Mutating a nanobody against a Spo0A C-terminal domain protein

The target was a Lachnospiraceae protein containing the C-terminal domain of sporulation initiation factor Spo0A.

Target sequence: MTLEEVLMEVHYLKSYKGYPCLVSCVKRVVEDETRLCEIRKRVYLPVAEEQGIKLQNLEKNLRTVRDVFQMRGGIKMLEKHLGGKHEFFIYPRELIEALADCITNE

Starting nanobody, numbered sequentially along the chain: QVQLQESGGGLVQAGGSLRLSCAGSGRFSHLDLMAWFRQAPGKEREFVSSIELKKGKTVYRDSVKGRFTIARDNAANAVYLQMNSLKPEDTAVYYCAAQDGLRPSVYWGQGTQVTVSS

A model of the two together, with the target as the first chain:
């Protein structure tokens, strides 16, 4: 299952500001999962620079993506990849980790 | 352009019920989803339930499933959350949220306090 297919299932549109932010974050985690240990330095900062936005705006976009994903039933879809049962995403990092696992192992 | 106003919060004993309401004003025709979130002191805001305004599909977090019911009233531009069998861990400020499915923005209300005493 591709990341594009997952985002289409939750109706998260390519025109949303958070779409390229999320895609870039997930790709970097797929390349090297140890980046999750220092996600602001090794993922968020490079993505913010790539997208030409401030770190604070990237993090806001990711929180909005997390909220939209939950409202559209995305947690149930990713349940197998959350390392146990989760009822909601507290942090965007959890969504990013689950998506990276989903596209790597499915 | 969309304003959300929550009501119906209050103090209730464990096992009791409350009904929250969220009324919207402004341009409602572009909204396709409304939801409830909650935030307890010192915790992150967490998702509770959502409903698609056109198709009526609902989503619930597992811990409230069977106890809470989200419902829409499109004629009144409103969404309700019926909360039954309330527990002290349900104590939080409850926020109404809405999304235009064509835009990235989530609109938020100001919140209503729900307090469940044992």
């Amino acid at each position: 299952m591709t990341l594009e297919e997952v985002l289409m299932e939750v109706h998260y549109l390519k025109s949303y500001k958070g779409y390229p932010c999320l895609v870039s974050c997930v790709k970097r985690v797929v390349e090297d999962e140890t980046r999750l240990c220092e996600i602001r330095k090794r993922v968020y900062l490079p993505v913010a620079e790539e997208q030409g936005i401030k770190l604070q705006n990237l993090e806001k976009n990711l929180r909005t993506v997390r909220d939209v994903f939950q409202m559209r039933g995305g947690i149930k879809m990713l349940e197998k990849h959350l390392g146990g049962k989760h009822e909601f995403f507290i942090y965007p990092r959890e969504l990013i980790e689950a998506l990276a696992d989903c596209i790597t192992n499915e | 352009q969309v304003q959300l106003q929550e009501s119906g919060g209050g103090l209730v004993q464990a096992g009791g019920s409350l009904r929250l309401s969220c009324a919207g004003s402004g341009r409602f025709s572009h909204l396709d989803l409304m939801a409830w979130f909650r935030q307890a002191p010192g915790k992150e805001r967490e998702f509770v339930s959502s409903i698609e305004l056109k198709k009526g599909k609902t989503v619930y977090r597992d811990s409230v499933k069977g106890r809470f019911t989200i419902a829409r009233d499109n004629a009144a531009n409103a969404v309700y959350l019926q909360m039954n069998s309330l527990k002290p861990e349900d104590t939080a400020v409850y926020y109404c949220a809405a999304q235009d499915g064509l835009r990235p923005s989530v609109y938020w209300g100001q919140g209503t306090q729900v307090t469940v005493s044992s």

All structures and effects described here come from a prediction model, not from measurement, and real binding may differ.

The first variant was L33V+V106I. In the binder's CDR1, L33 lay against target M71 and R72, while V106 in CDR3 only grazed target T64, V68 and M71. The pair was predicted to bind better and became the working design. V33 kept only the M71 contact, but I106 settled against target T64, D67, V68 and M71. Isoleucine's extra carbon may have filled space along this helix, although the mutations were not tested separately.

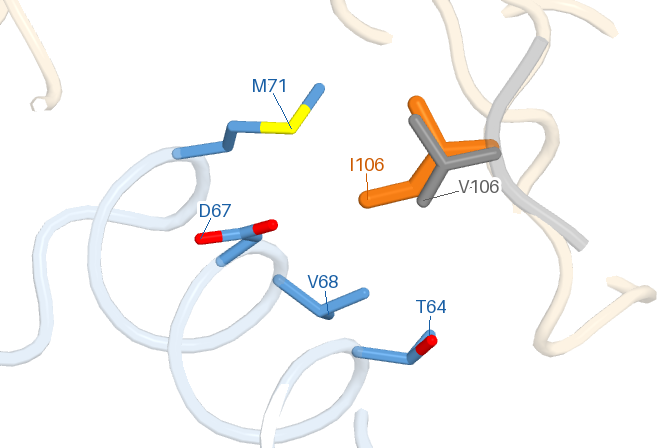
V106I beside target T64, D67, V68 and M71, with the old side chain gray, the new one orange and target residues blue. Throughout, dashed lines are the polar contacts of just the one model drawn; only those that persist from model to model count as bonds in the text.

D32R+D100M replaced two binder aspartates: D32 in CDR1, which formed a salt bridge with target R72, and D100 in CDR3, which brushed target Y16 and R72. Predicted binding was far worse, and both were discarded. R32 hydrogen-bonded to target H11 instead, and M100 found no stable partner. Removing two negative charges and adding a positive one near R72 was probably unfavorable.

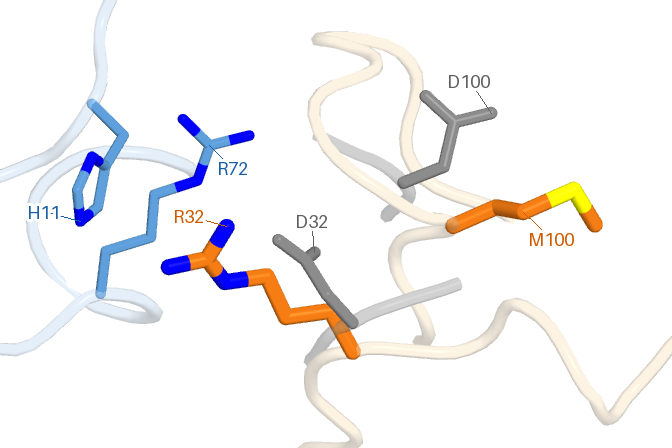
D32R+D100M with target H11 and R72.

In A35S+V59L, the binder's A35 had rested on target M71, and V59 in CDR2 had skimmed target Q70 and G73. This variant was predicted to bind worse and was dropped. S35 still met M71, while L59 reached more of the target without packing firmly. A hydroxyl may suit the greasy methionine poorly, but either mutation could have been responsible.

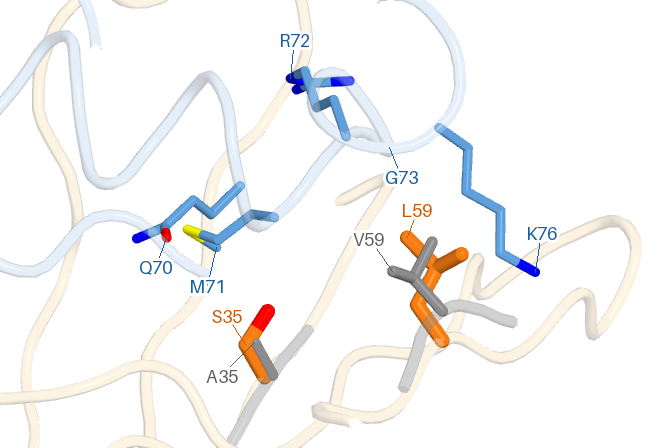
A35S+V59L with target Q70, M71, R72, G73 and K76.

P104M changed a CDR3 proline that sat against target Y16. The model predicted worse binding, so proline stayed. Methionine touched target Y12 as well as Y16, but binder I106 lost its contact with target M71. The added reach may have come at the expense of neighboring packing.

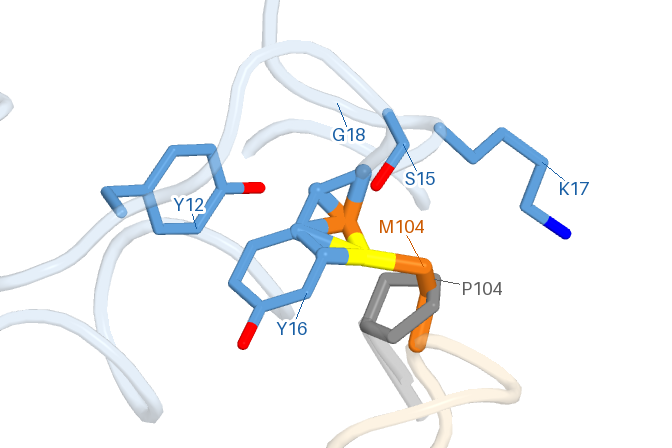
P104M with target Y12, S15, Y16, K17 and G18.

A98Y+P104Y replaced the same proline along with CDR3's A98, which lay at the fringe of target M71. Predicted binding was about the same, and neither was kept. Y98 remained marginal. Y104 spread across the target's Y12 to G18 loop and hydrogen-bonded to the backbone of target N61 and V65, while binder D32 lost its salt bridge. Gains and losses may have cancelled.

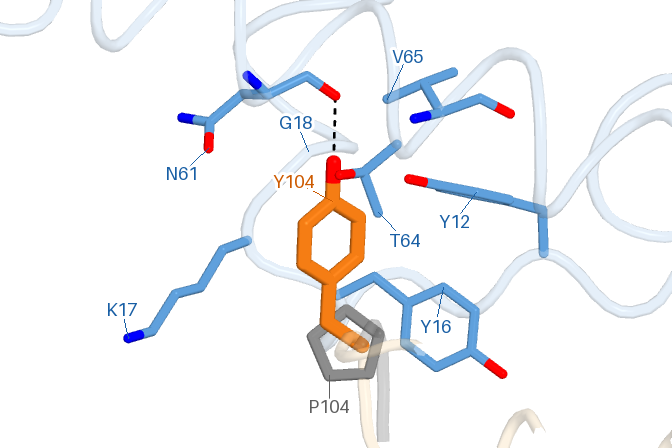
P104Y with target Y12, Y16, K17, G18, N61, T64 and V65.

D32E lengthened the binder's acidic partner for target R72. It made no appreciable difference to predicted binding, and aspartate was retained. Glutamate preserved the salt bridge and also leaned on the arginine, suggesting that either length of acid could serve.

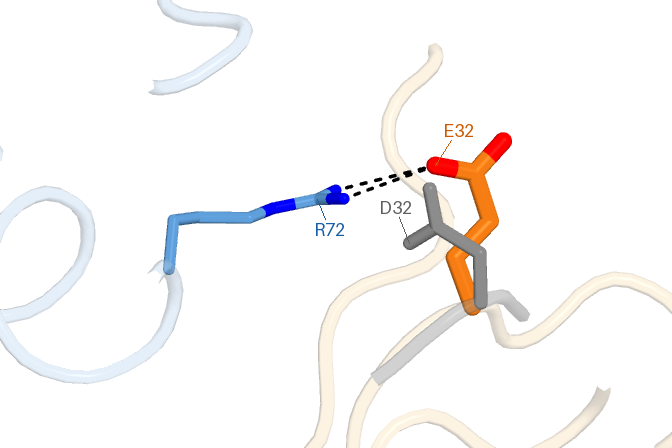
D32E with target R72.

V33Q put a polar side chain where the binder's valine touched target M71. The variant was predicted to bind about as well as the working design, which stood. Glutamine packed on M71 and hydrogen-bonded to its backbone, perhaps offsetting the loss of the binder's D32 salt bridge and I106 contact with M71.

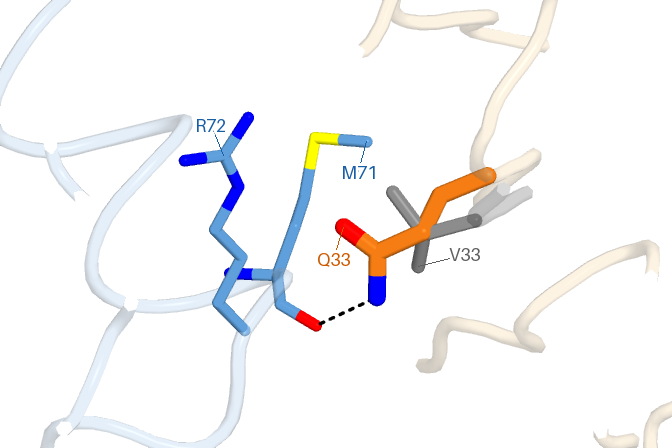
V33Q with target M71 and R72.

Next came S50I+D100S. The binder's S50, in CDR2, touched target M71 and hydrogen-bonded to its backbone, whereas D100 was peripheral to target Y16 and R72. The pair was predicted to bind far worse and was rejected. The model could not place the nanobody reliably, leaving no new contacts to interpret. Isoleucine is bulkier than serine and lacks its hydroxyl, a plausible cause, though D100S may have contributed.

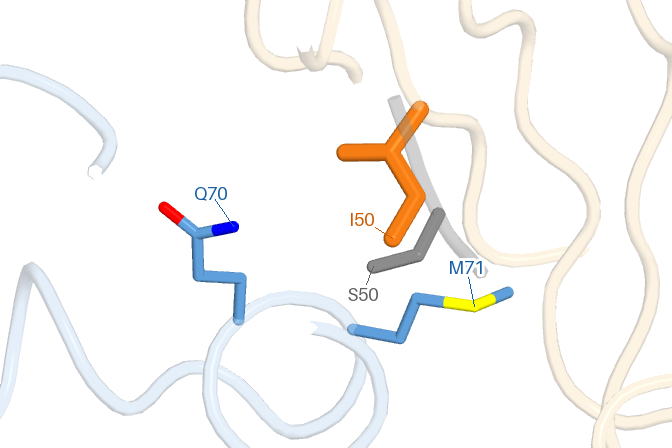
S50I with target Q70 and M71.

A98P altered the binder alanine that only just reached target M71. Predicted binding fell sharply, with no dependable arrangement of the complex, and alanine stayed. So faint a contact could hardly explain this. Proline restricts the backbone and lacks an amide hydrogen, so it may have distorted the base of CDR3.

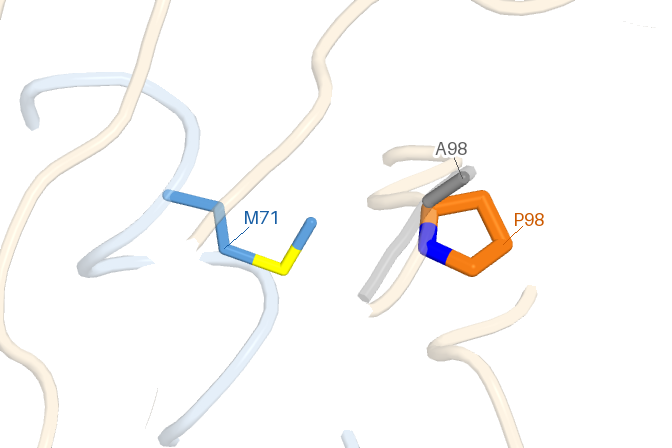
A98P laid onto the earlier design's pose, with target M71.

P104D exchanged the binder proline resting on target Y16 for an acid. This variant was predicted to bind better and became the working design. Aspartate hydrogen-bonded to target Y12 and the backbone of K17 and G18, and packed against Y12, Y16, K17 and T64. Binder Q99 also gained a hydrogen bond to Y16. A short carboxylate can accept hydrogen bonds from a loop's backbone amides, which may be why it did what methionine had not.

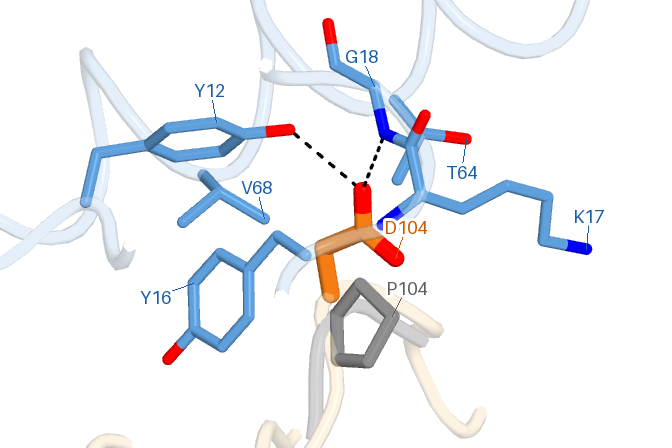
P104D with target Y12, Y16, K17, G18, T64 and V68.

L102F+R103Y placed aromatic rings at two CDR3 positions that glanced off target Y16. Predicted binding was essentially unchanged, and the pair was not carried forward. Neither ring engaged Y16 more closely, so these positions probably offered little opportunity for packing.

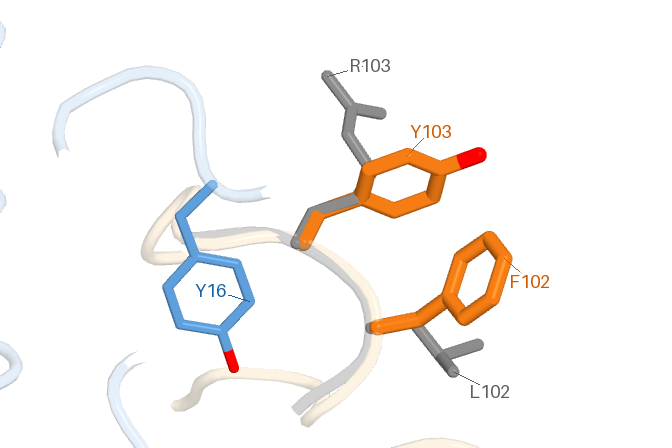
L102F+R103Y with target Y16.

D32S+S50H changed both the binder's salt-bridge partner for target R72 and its hydrogen-bond partner for the backbone of target M71. The model predicted far worse binding and gave no trustworthy placement, so both were discarded. Histidine may have crowded M71, but its effect could not be separated from the loss of the acid.

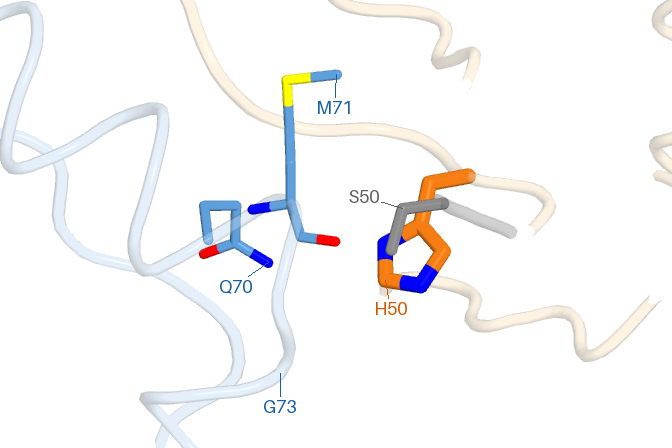
S50H with target Q70, M71 and G73.

For V59L+D104E, the starting point was binder V59 against target G73 and F88, and binder D104 bonded to target Y12, K17 and G18. The variant was predicted to bind worse and was set aside. E104 kept the hydrogen bonds but no longer packed on K17, L59 lost F88, and binder V33 lost target M71. Both variants containing V59L had fared worse, which cast suspicion on leucine without isolating it.

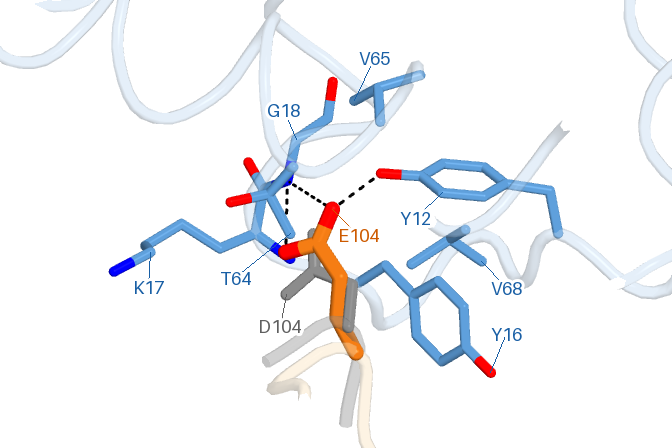
D104E with target Y12, Y16, K17, G18, T64, V65 and V68.

V33L+K55S restored the binder's original leucine where valine touched target M71, and changed a CDR2 lysine with no lasting target contact. Predicted binding held level, so the working design stood. L33 regained target R72, S55 stayed clear of the target, and several other contacts rearranged. This tolerance hinted that V106I had supplied the earlier gain from L33V+V106I.

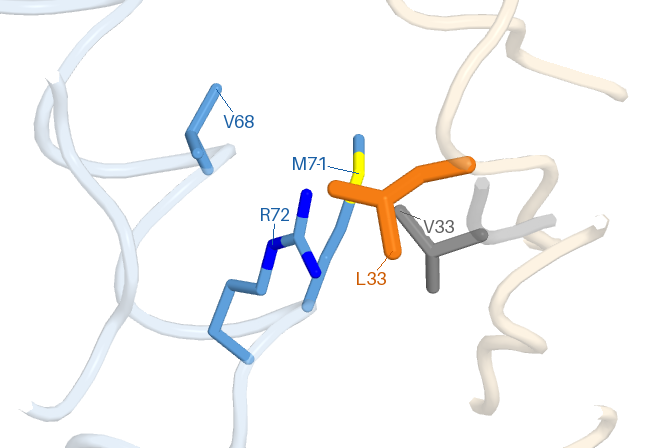
V33L with target V68, M71 and R72.

H30S replaced a CDR1 histidine that had no consistent contact with the target. The variant was predicted to bind much as before and was not adopted. Serine made no contact either, as would be expected outside the interface.

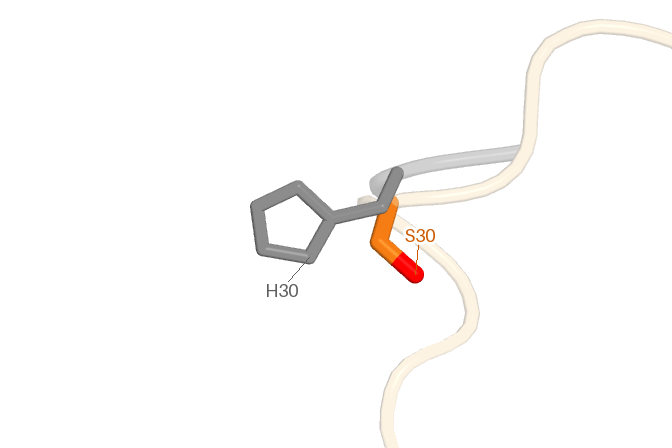
H30S, with no target residue close enough to be drawn.

D32L+Q99P changed the binder acid paired with target R72 and the CDR3 glutamine that hydrogen-bonded to target Y16 and R72 while resting on V68. Far worse binding was predicted, and both were dropped. L32 lost touch with the target, P99 packed on M71 instead, and binder D104 lost contacts with target K17 and T64. Neither replacement could supply the polar interactions with R72, and proline may also have reshaped the loop.

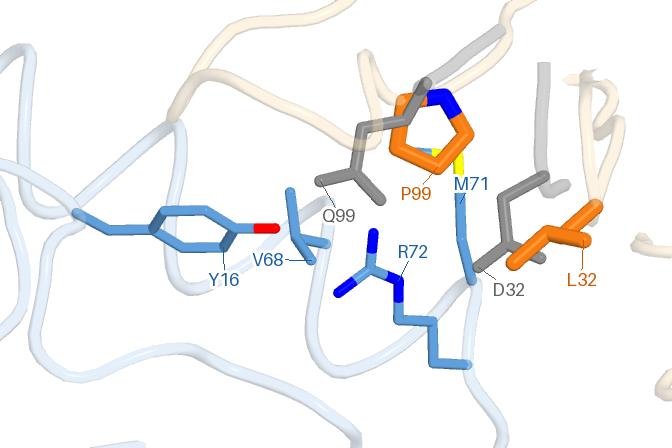
D32L+Q99P with target Y16, V68, M71 and R72.

In CDR3, S105V+I106W changed a serine with no regular partner and an isoleucine then lying against target D67 and V68. This pair was predicted to bind far worse and was not kept. No reliable complex emerged. Tryptophan may have been too large to fit against the helix, although valine's part remained unknown.

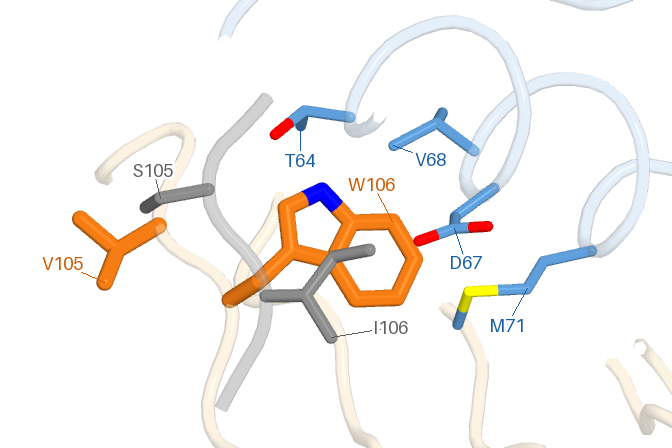
S105V+I106W laid onto the earlier design's pose, with target T64, D67, V68 and M71.

S50I+Q99Y replaced the binder's S50, bonded to the backbone of target M71, and Q99, which met target Y16, V68 and R72. Predicted binding was far worse, with the nanobody's position unresolved, and the working design stayed. Every variant that enlarged S50 had behaved this way, so the result said little about tyrosine at 99.

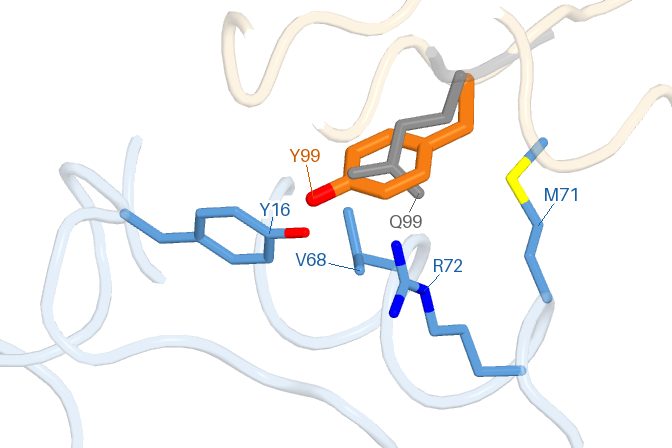
Q99Y with target Y16, V68, M71 and R72.

H30S+Q99F combined a mutation at the binder's noncontacting H30 with another at Q99, the glutamine between target Y16, V68 and R72. The variant was predicted to bind better and became the working design. S30 remained uninvolved, while F99 packed against all three target residues and binder W108 gained contact with target D67. Because H30S alone had been neutral, phenylalanine was the likely cause. Its ring apparently made up for the loss of glutamine's hydrogen bonds, and of those from D104 to target Y12 and G18.

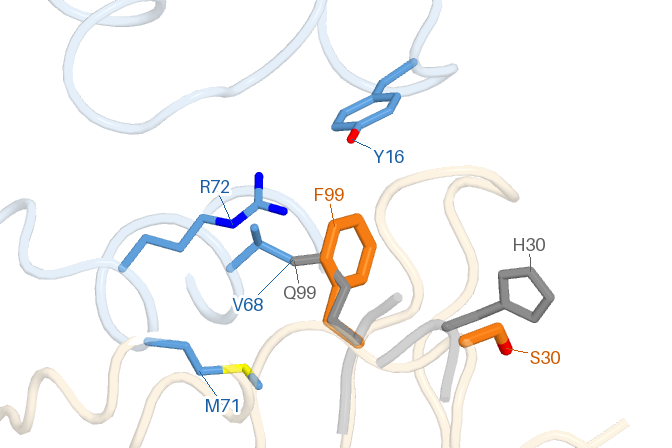
H30S+Q99F with target Y16, V68, M71 and R72.

The best design overall carried H30S+L33V+Q99F+P104D+V106I. It was predicted to bind far better than the starting nanobody, and its interface was modelled with confidence.

Final sequence: QVQLQESGGGLVQAGGSLRLSCAGSGRFSSLDVMAWFRQAPGKEREFVSSIELKKGKTVYRDSVKGRFTIARDNAANAVYLQMNSLKPEDTAVYYCAAFDGLRDSIYWGQGTQVTVSS

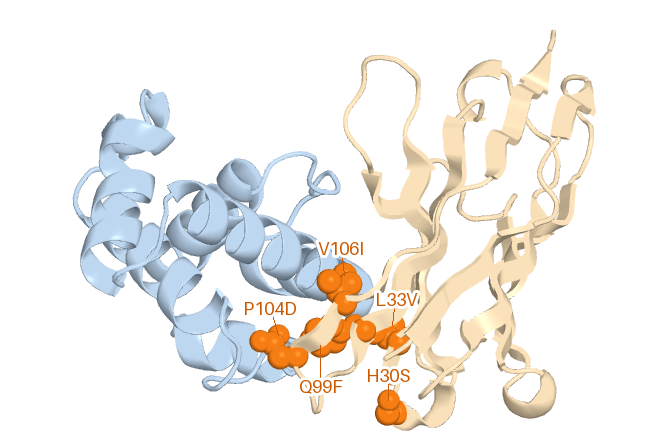
The whole final complex, with the target pale blue, the binder pale orange and side chains that differ from the start as orange spheres.

The predictions favored a binder that enclosed target M71, here using V33, A35, F37, F47 and S50. Position 33 tolerated valine, leucine or glutamine, whereas 50 seemed to need a small side chain able to hydrogen-bond to the target backbone. The binder's E44, F47, V59 and R61 extended the interface over target F88, I90 and Y91, though of these only V59 was varied.

Elsewhere, the predictions favored phenylalanine at binder position 99 against target Y16, V68 and R72, aspartate at 104 beside the backbone of target K17, and probably isoleucine at 106. An acid at 32 suited target R72. Every variant without that acid fared far worse, but each carried a second mutation, and the salt bridge itself sometimes vanished at no net cost.

The predictions argued against proline at binder position 98 and methionine at 104. Less directly, since the evidence came from paired mutations, they also disfavored bulk at 50, serine at 35, leucine at 59, proline at 99 and tryptophan at 106. Simply reaching more of this target was not enough, and the favored side chains were those whose size and chemistry appeared to match the surface beside them.